The target is the sulfur carrier subunit of molybdopterin synthase from Chloroflexota. Its binding site combines strands bearing hydrophobic and charged side chains with neighboring loops and the C-terminal tail.

Target sequence: MNTQSNESKPANNRLDNYDSVTIELFGTARLLAGKNKISITYDNPTHLWELLRKLADIEPKLVGIVISNDRNSLTKSFILNLNGDRFVTDMNEVVVSGDNVLIFSSQSGG

Starting binder, a nanobody (VHH): QVQLVETGGGLVQPGGSLKLSCAASGSPFRIIIGGWYRQAPGKQRELVATMTRKDIIKSEDSVKGRFTISRDNAKNTVYLQMNSLKPEDTAVYYCNAIIRRPGLEEYWGQGTQVTVSS

Folding the sequences together gives this model.
Amino acid sequence: MNTQSNESKPANNRLDNYDSVTIELFGTARLLAGKNKISITYDNPTHLWELLRKLADIEPKLVGIVISNDRNSLTKSFILNLNGDRFVTDMNEVVVSGDNVLIFSSQSGG
Amino acid sequence: QVQLVETGGGLVQPGGSLKLSCAASGSPFRIIIGGWYRQAPGKQRELVATMTRKDIIKSEDSVKGRFTISRDNAKNTVYLQMNSLKPEDTAVYYCNAIIRRPGLEEYWGQGTQVTVSS
């Protein structure tokens, strides 16, 4: 009879963020938010536009400068890179647990 | 501490070429994203070209076909080959890098002047 608990997780940081995505902010975005890292937890796989809406709720100072006013995209002054691997402009792309979303400037002094 | 040092700027006639180099020095680290920005007089600093360490590149439309970003991961160096230079390319060019140490940190160089004068 096997009664093994499913609550134990491997001892690495990715499993501590089992249903989360990490957003890393640079330049002006970091300055406005007052922090460089934000973990966003969700119940299901999510689209980037859904992630941006959650980020806007957590950091409303980003709206209008980093995040578009409709909360569905970044403003033209910012670039999104997924996992340090590729640049993304289609906010319908799906992100999965453990992904890192990098947001940095395409314009500004920072 | 990481320092980014740009070289290769200067004065060039229209149609000429320059190659900018950005060497990162300091403690052991890995450049995740390298890039070049420029700031023309009276304008904001703007992205020119950026690349991942897997050679995925994003460039501004105004420089596509003329400027090529590249990198040498072993030397922690990022390059910008600038061909067919125009007076509107006149600017201070800044190296930018997102570097893992052990978290991700963004660094900027001090800039190098590129002047394209007819």
């Amino acid at each position: 009879m096997n009664t093994q608990s499913n609550e134990s997780k491997p001892a690495n940081n990715r499993l501590d963020n089992y249903d989360s995505v990490t957003i890393e902010l640079f330049g002006t975005a970091r300055l406005l938010a007052g922090k460089n890292k934000i973990s966003i937890t969700y119940d299901n796989p999510t689209h980037l536009w859904e992630l941006l809406r959650k980020l806007a709720d957590i950091e409303p100072k980003l709206v209008g400068i980093v995040i578009s006013n409709d909360r569905n995209s970044l403003t033209k002054s910012f670039i999104l890179n997924l996992n340090g691997d590729r640049f993304v402009t289609d906010m319908n792309e799906v992100v999965v647990s453990g992904d890192n979303v990098l947001i940095f400037s395409s314009q500004s002094g920072g | 501490q990481v320092q980014l040092v740009e070289t290769g700027g200067g004065l060039v006639q229209p149609g000429g070429s320059l190659k900018l180099s950005c060497a990162a020095s300091g403690s052991p680290f890995r450049i995740i994203i390298g890039g070049w920005y420029r700031q023309a007089p009276g304008k904001q600093r703007e992205l020119v070209a950026t690349m991942t360490r897997k050679d995925i590149i994003k460039s501004e439309d105004s420089v596509k076909g003329r400027f090529t970003i590249s990198r040498d991961n072993a030397k922690n160096t990022v390059y910008l080959q600038m061909n067919s230079l125009k007076p509107e390319d006149t600017a201070v060019y800044y190296c930018n890098a997102i570097i893992r140490r052990p978290g991700l940190e963004e660094y900027w160089g001090q800039g190098t002047q590129v002047t394209v004068s007819s």

The structures and binding effects described here are a model's predictions, not measurements. Each mutant is made from the incumbent, the best design so far, and compared with it. Replacements are always in the binder, and numbering is sequential along each chain rather than following an antibody scheme.

## Mutant 1

Q: Is the Lys58Pro/Glu106Asn variant predicted to lose affinity for the target?

A: Yes, a large loss is predicted. Originally, binder Lys58 in CDR2 rests against target Ile79 and Phe87, while binder Glu106 in CDR3 touches target Phe26 and hydrogen-bonds to the Gly27 backbone. The mutant cannot be placed reliably. Proline may distort the backbone, but either replacement could be responsible.

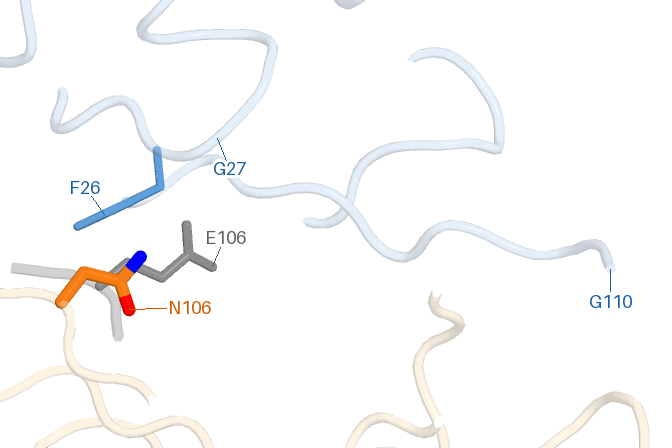
Glu106Asn near target Phe26 and Gly27, with the old side chain gray, the new one orange and target residues blue. Dashes in these pictures mark polar contacts in a single prediction; the discussion ignores those that don't recur across predictions.

## Mutant 2

Q: Should Ile98Gly/Glu106Tyr make this binder stickier?

A: No, it should be far less sticky. Both original CDR3 residues contact target Phe26, and binder Ile98 also meets target Phe104. No dependable binding arrangement emerges. Glycine plausibly leaves these rings uncovered, though the tyrosine may contribute too.

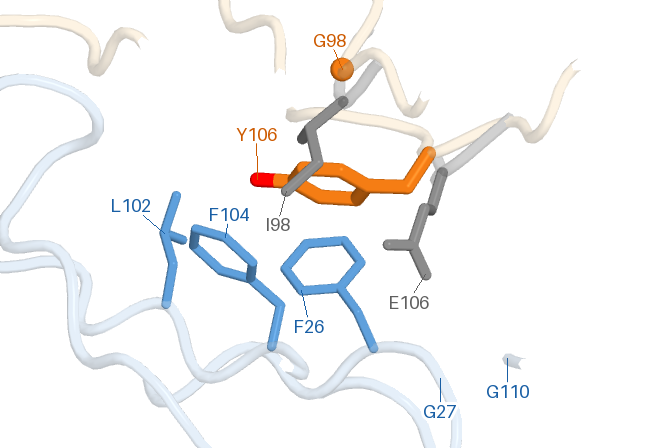
Ile98Gly/Glu106Tyr overlaid on the incumbent's pose, near target Phe26, Gly27 and Phe104.

## Mutant 3

Q: Would Thr50His/Lys58Pro hurt how this binder sticks to the target?

A: Yes, it is predicted to hurt badly. Both CDR2 positions originally lie against target Phe87, and the mutant's placement is uncertain. Proline at 58 now appears in two large losses, which makes it suspect without isolating its effect.

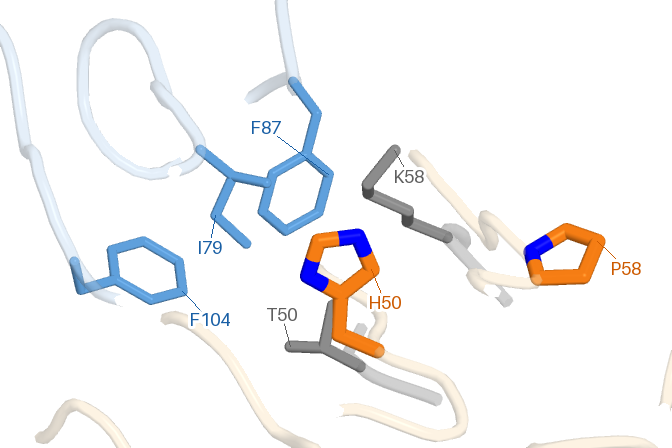
Thr50His/Lys58Pro beside target Ile79, Phe87 and Phe104.

## Mutant 4

Q: Does the Thr52Tyr/Ile56Tyr variant lose predicted affinity?

A: Yes, predicted affinity falls sharply. In CDR2, binder Thr52 nestles against target Gly84, Asp85 and Phe87, while binder Ile56 only grazes that stretch. Two bulky rings may crowd this area, but there is no trustworthy complex to confirm it.

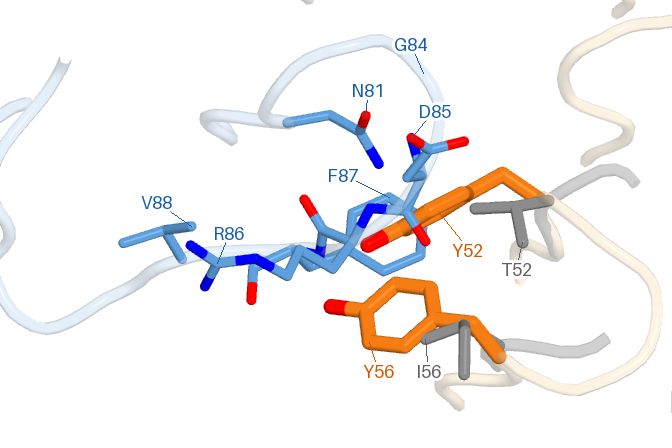
Thr52Tyr/Ile56Tyr overlaid on the incumbent's pose, along target Gly84 to Phe87.

## Mutant 5

Q: Is Lys58Leu/Ile98Phe expected to make this binder stickier?

A: Yes, it is expected to be stickier, and it becomes the incumbent, carrying both replacements forward. The partners are unchanged: binder Leu58 meets target Ile79 and Phe87, and binder Phe98 meets target Phe26 and Phe104. Leucine probably suits its greasy patch better than charged lysine, and phenylalanine offers more surface to two aromatic rings. Either or both could supply the gain.

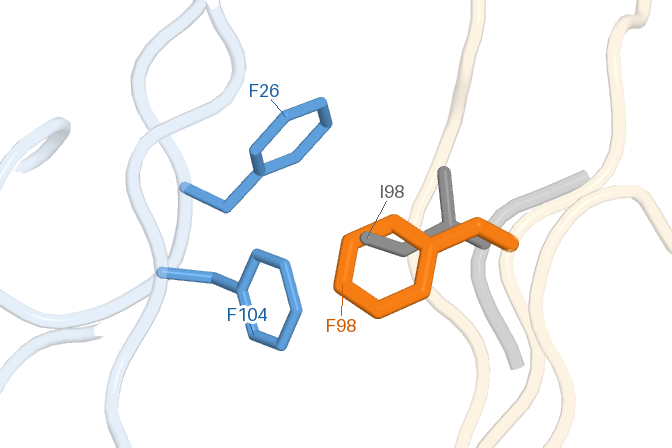
Ile98Phe beside target Phe26 and Phe104.

## Mutant 6

Q: Would Thr50Lys/Ile56Arg weaken this binder's hold?

A: Yes, it is predicted to weaken it greatly. Binder Lys50 keeps threonine's contact with target Phe87 and adds target Phe104. Binder position 56, however, trades target Phe87 for target Arg86, bringing two positive charges together. Among shifts elsewhere, binder Glu106 leaves target Phe26. Charge repulsion and a lysine among aromatic rings are both plausible costs.

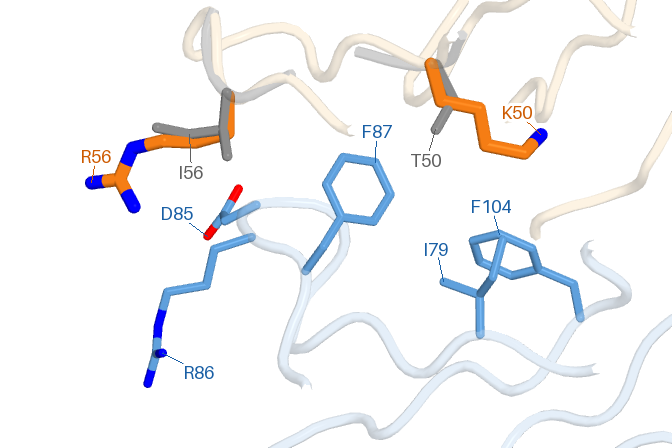
Thr50Lys/Ile56Arg near target Arg86, Phe87 and Phe104.

## Mutant 7

Q: Does the Phe98Leu/Leu104Lys variant lose computed affinity?

A: Yes, much of the computed affinity is lost. In the incumbent, these CDR3 residues together cover target Phe26, Leu102 and Phe104. The mutant finds no convincing fit, perhaps because it both shrinks one hydrophobic side chain and puts a charge on the other.

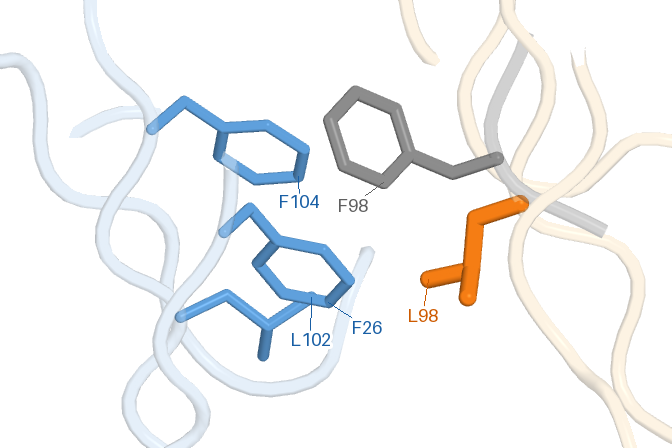
Phe98Leu beside target Phe26, Leu102 and Phe104.

## Mutant 8

Q: Should Leu58Met/Leu104Val make this binder stickier?

A: No, it should be less sticky. Binder Met58 retains leucine's partners, target Ile79 and Phe87. Binder Val104 still touches target Phe26 but exchanges target Leu102 for Glu24. The shorter valine may sacrifice a useful hydrophobic contact, although methionine's flexibility could also carry a cost.

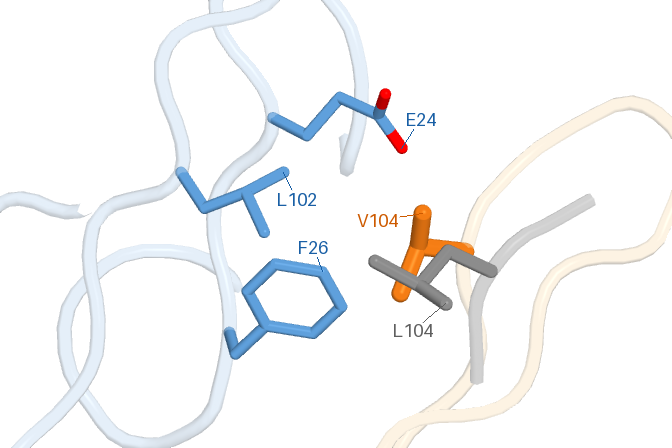
Leu104Val near target Glu24, Phe26 and Leu102.

## Mutant 9

Q: Would Ile33Arg/Thr50Arg hurt how this binder sticks?

A: Yes, it is predicted to hurt severely. Binder Ile33 in CDR1 sits against target Asn81 and Gly84, and binder Thr50 against target Phe87. The mutant has no reliable docking position, possibly because two long, charged side chains cannot fit where compact ones sit.

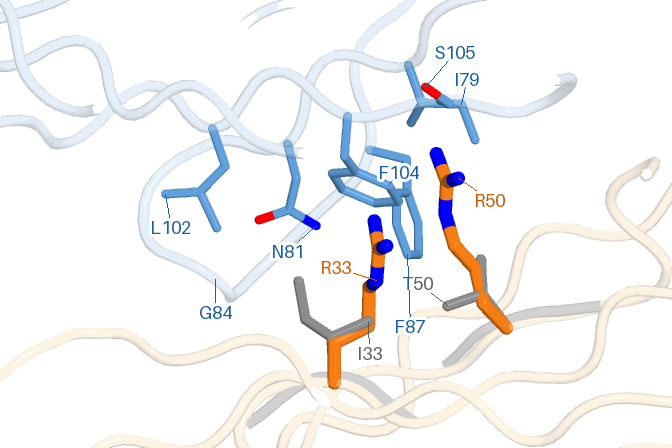
Ile33Arg/Thr50Arg overlaid on the incumbent's pose, near target Asn81, Phe87 and Phe104.

## Mutant 10

Q: Is the Ile32Val/Thr52Ile variant expected to lose affinity?

A: Yes, a large loss is expected. Binder Ile32 in CDR1 only brushes target Gly84, whereas binder Thr52 hydrogen-bonds to the backbone of target Asp85 in this incumbent. Isoleucine lacks threonine's hydroxyl, which suggests a cause, but the mutant's own contacts are too uncertain to read.

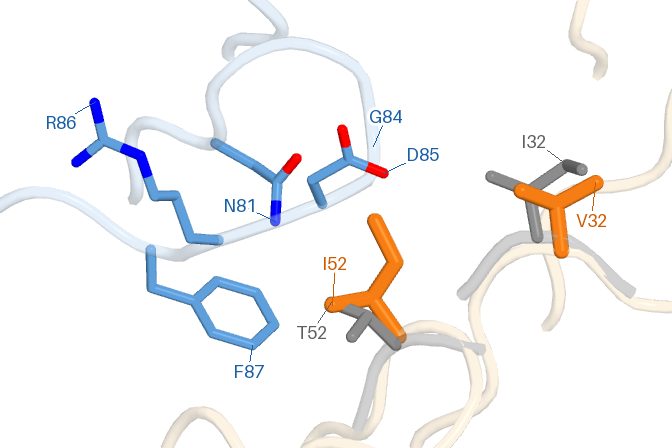
Ile32Val/Thr52Ile overlaid on the incumbent's pose, near target Gly84, Asp85 and Phe87.

## Mutant 11

Q: Does Ile33Leu/Thr52Val make the modelled binder stickier?

A: No, it is modelled as far less sticky, with no settled placement. Valine is about threonine's size, so losing the hydroxyl beside target Asp85 may matter even without added bulk. Leucine also changes the branching against target Asn81 and Gly84, so position 52 cannot take all the blame with certainty.

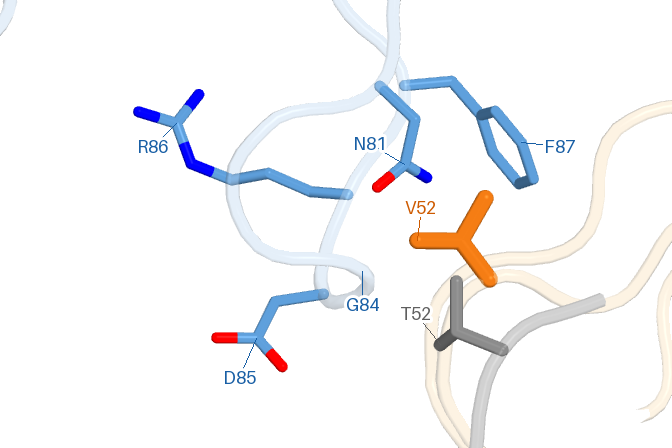
Thr52Val overlaid on the incumbent's pose, beside target Gly84, Asp85 and Phe87.

## Mutant 12

Q: Would Ile56Asp/Gly103Glu hurt how this binder sticks?

A: No, it should actually help, and both replacements pass into the new incumbent. Binder Asp56 keeps isoleucine's contact with target Phe87, adds a hydrogen bond to that residue's backbone and lies against target Arg86. In CDR3, binder Glu103 forms a salt bridge with target Lys37, where glycine has no lasting contact. Both acids appear to complement positive target residues, though their shares of the gain are unknown.

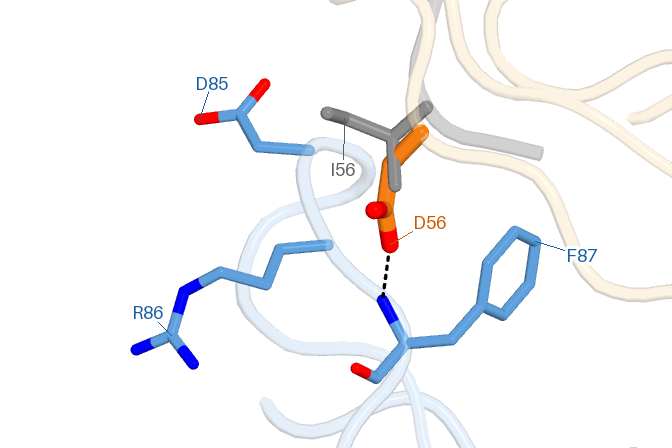
Ile56Asp beside target Asp85, Arg86 and Phe87.

## Mutant 13

Q: Does the Ile33Glu/Lys54His variant lose predicted affinity?

A: Yes, predicted affinity drops steeply. In the incumbent, binder Ile33 touches target Asn81, Gly84 and Phe87, and binder Lys54 in CDR2 forms a salt bridge with target Asp85. No credible complex emerges for the mutant. Burying an acid and giving up a charge pair could each explain this.

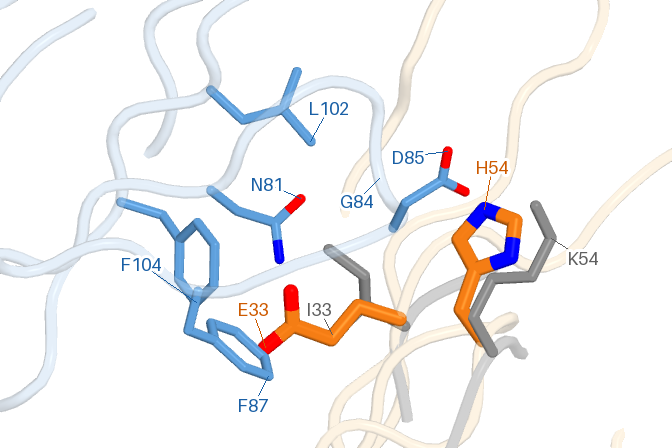
Ile33Glu/Lys54His overlaid on the incumbent's pose, near target Asn81, Asp85 and Phe87.

## Mutant 14

Q: Should Ile32Ser/Glu105Tyr make this binder stickier?

A: No, it should be about equally sticky, so the incumbent stays. Serine loosens the contact between binder position 32 and target Gly84, while CDR3 position 105 only skims target Phe26 with either side chain. A salt bridge appears between binder Arg100 and target Glu24, without an evident net benefit. Both replaced positions seem peripheral.

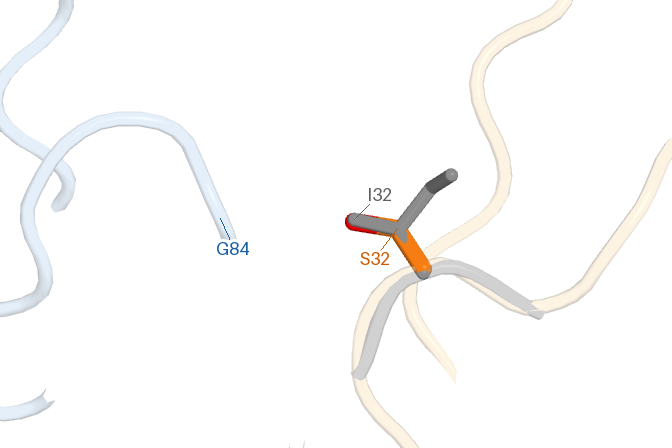
Ile32Ser beside target Gly84.

## Mutant 15

Q: Would Thr50Trp/Leu58Val weaken this binder's hold?

A: Yes, a weaker hold is predicted. Binder Trp50 reaches beyond target Phe87 to Ile79 and Phe104, while binder Val58 loses target Ile79. Binder Ile33 also parts from target Asn81 and Gly84, and binder Tyr37 from target Ser106. New contacts, binder Arg100 with target Glu24 and binder Trp108 with target Ser108, apparently do not compensate. The large ring may be displacing its neighbors.

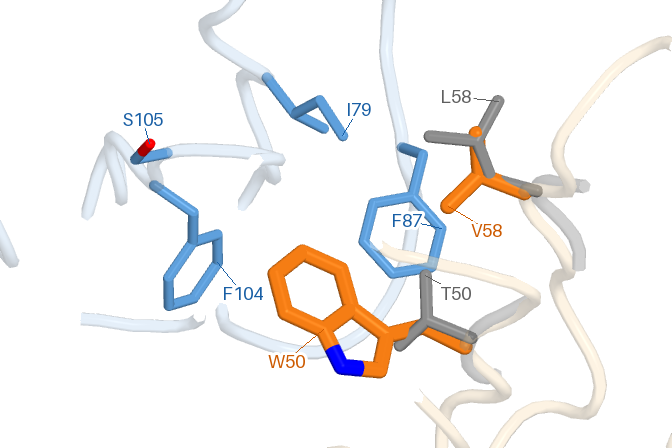
Thr50Trp/Leu58Val near target Ile79, Phe87 and Phe104.

## Mutant 16

Q: Does the Asp56Met/Glu103Trp variant lose computed affinity?

A: Yes, computed affinity is lost. Binder Met56 still lies against target Arg86 and Phe87 but lacks the backbone hydrogen bond. Binder Trp103 hardly reaches target Lys37, and the salt bridge is gone. This suggests that polar pairing is worth more than hydrophobic bulk at one or both positions.

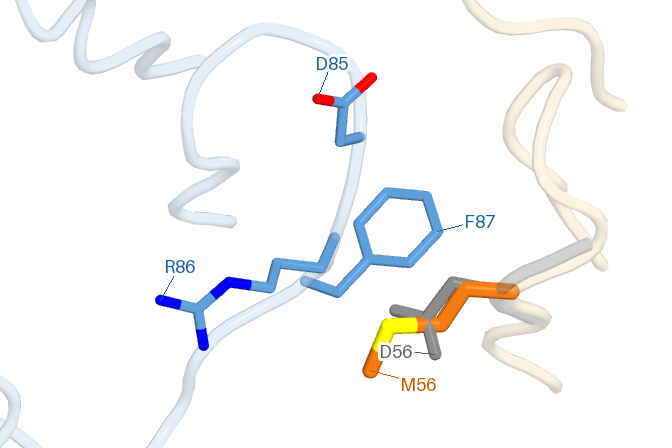
Asp56Met beside target Asp85, Arg86 and Phe87.

## What this target wants

The best design is mutant 12, which carries Ile56Asp/Lys58Leu/Ile98Phe/Gly103Glu. It is predicted to bind far better than the starting nanobody, with a confidently modelled interface.

Final sequence: QVQLVETGGGLVQPGGSLKLSCAASGSPFRIIIGGWYRQAPGKQRELVATMTRKDDILSEDSVKGRFTISRDNAKNTVYLQMNSLKPEDTAVYYCNAFIRRPELEEYWGQGTQVTVSS

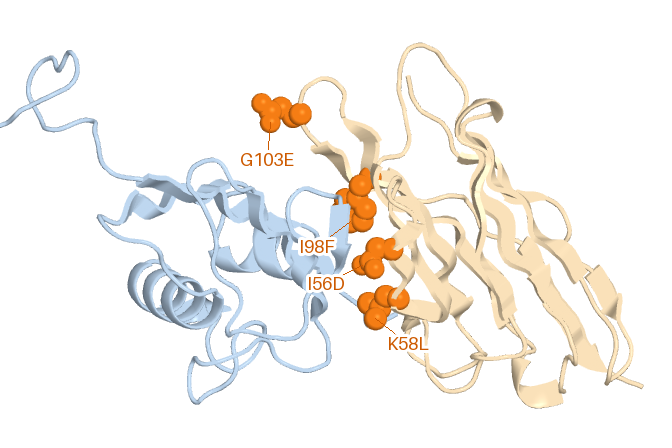
The final complex, with the target pale blue, the binder pale orange and side chains that differ from the start as orange spheres.

The predictions favor hydrophobic cover for the target's aromatic surface: binder Leu58 on target Ile79 and Phe87, binder Phe98 on target Phe26 and Phe104, and binder Leu104 on target Phe26 and Leu102. Around this core they favor complementary charges, with binder Lys54, Asp56 and Glu103 facing target Asp85, Arg86 and Lys37, respectively. The binder's framework residues Tyr37, Arg45 and Leu47, never replaced here, hydrogen-bond to the backbone of the target's tail.

The predictions also favor keeping binder Ile33, a compact Thr50 and the small, hydroxyl-bearing Thr52 around target Phe87, while binder positions 32 and 105 look more tolerant. Because replacements come in pairs, individual preferences remain inferences. With that caution, the changes to avoid in the binder are charge at 33, bulk or charge at 50, hydrophobic or aromatic residues at 52, positive charge at 56, proline at 58, and smaller or charged side chains in the hydrophobic pair at 98 and 104.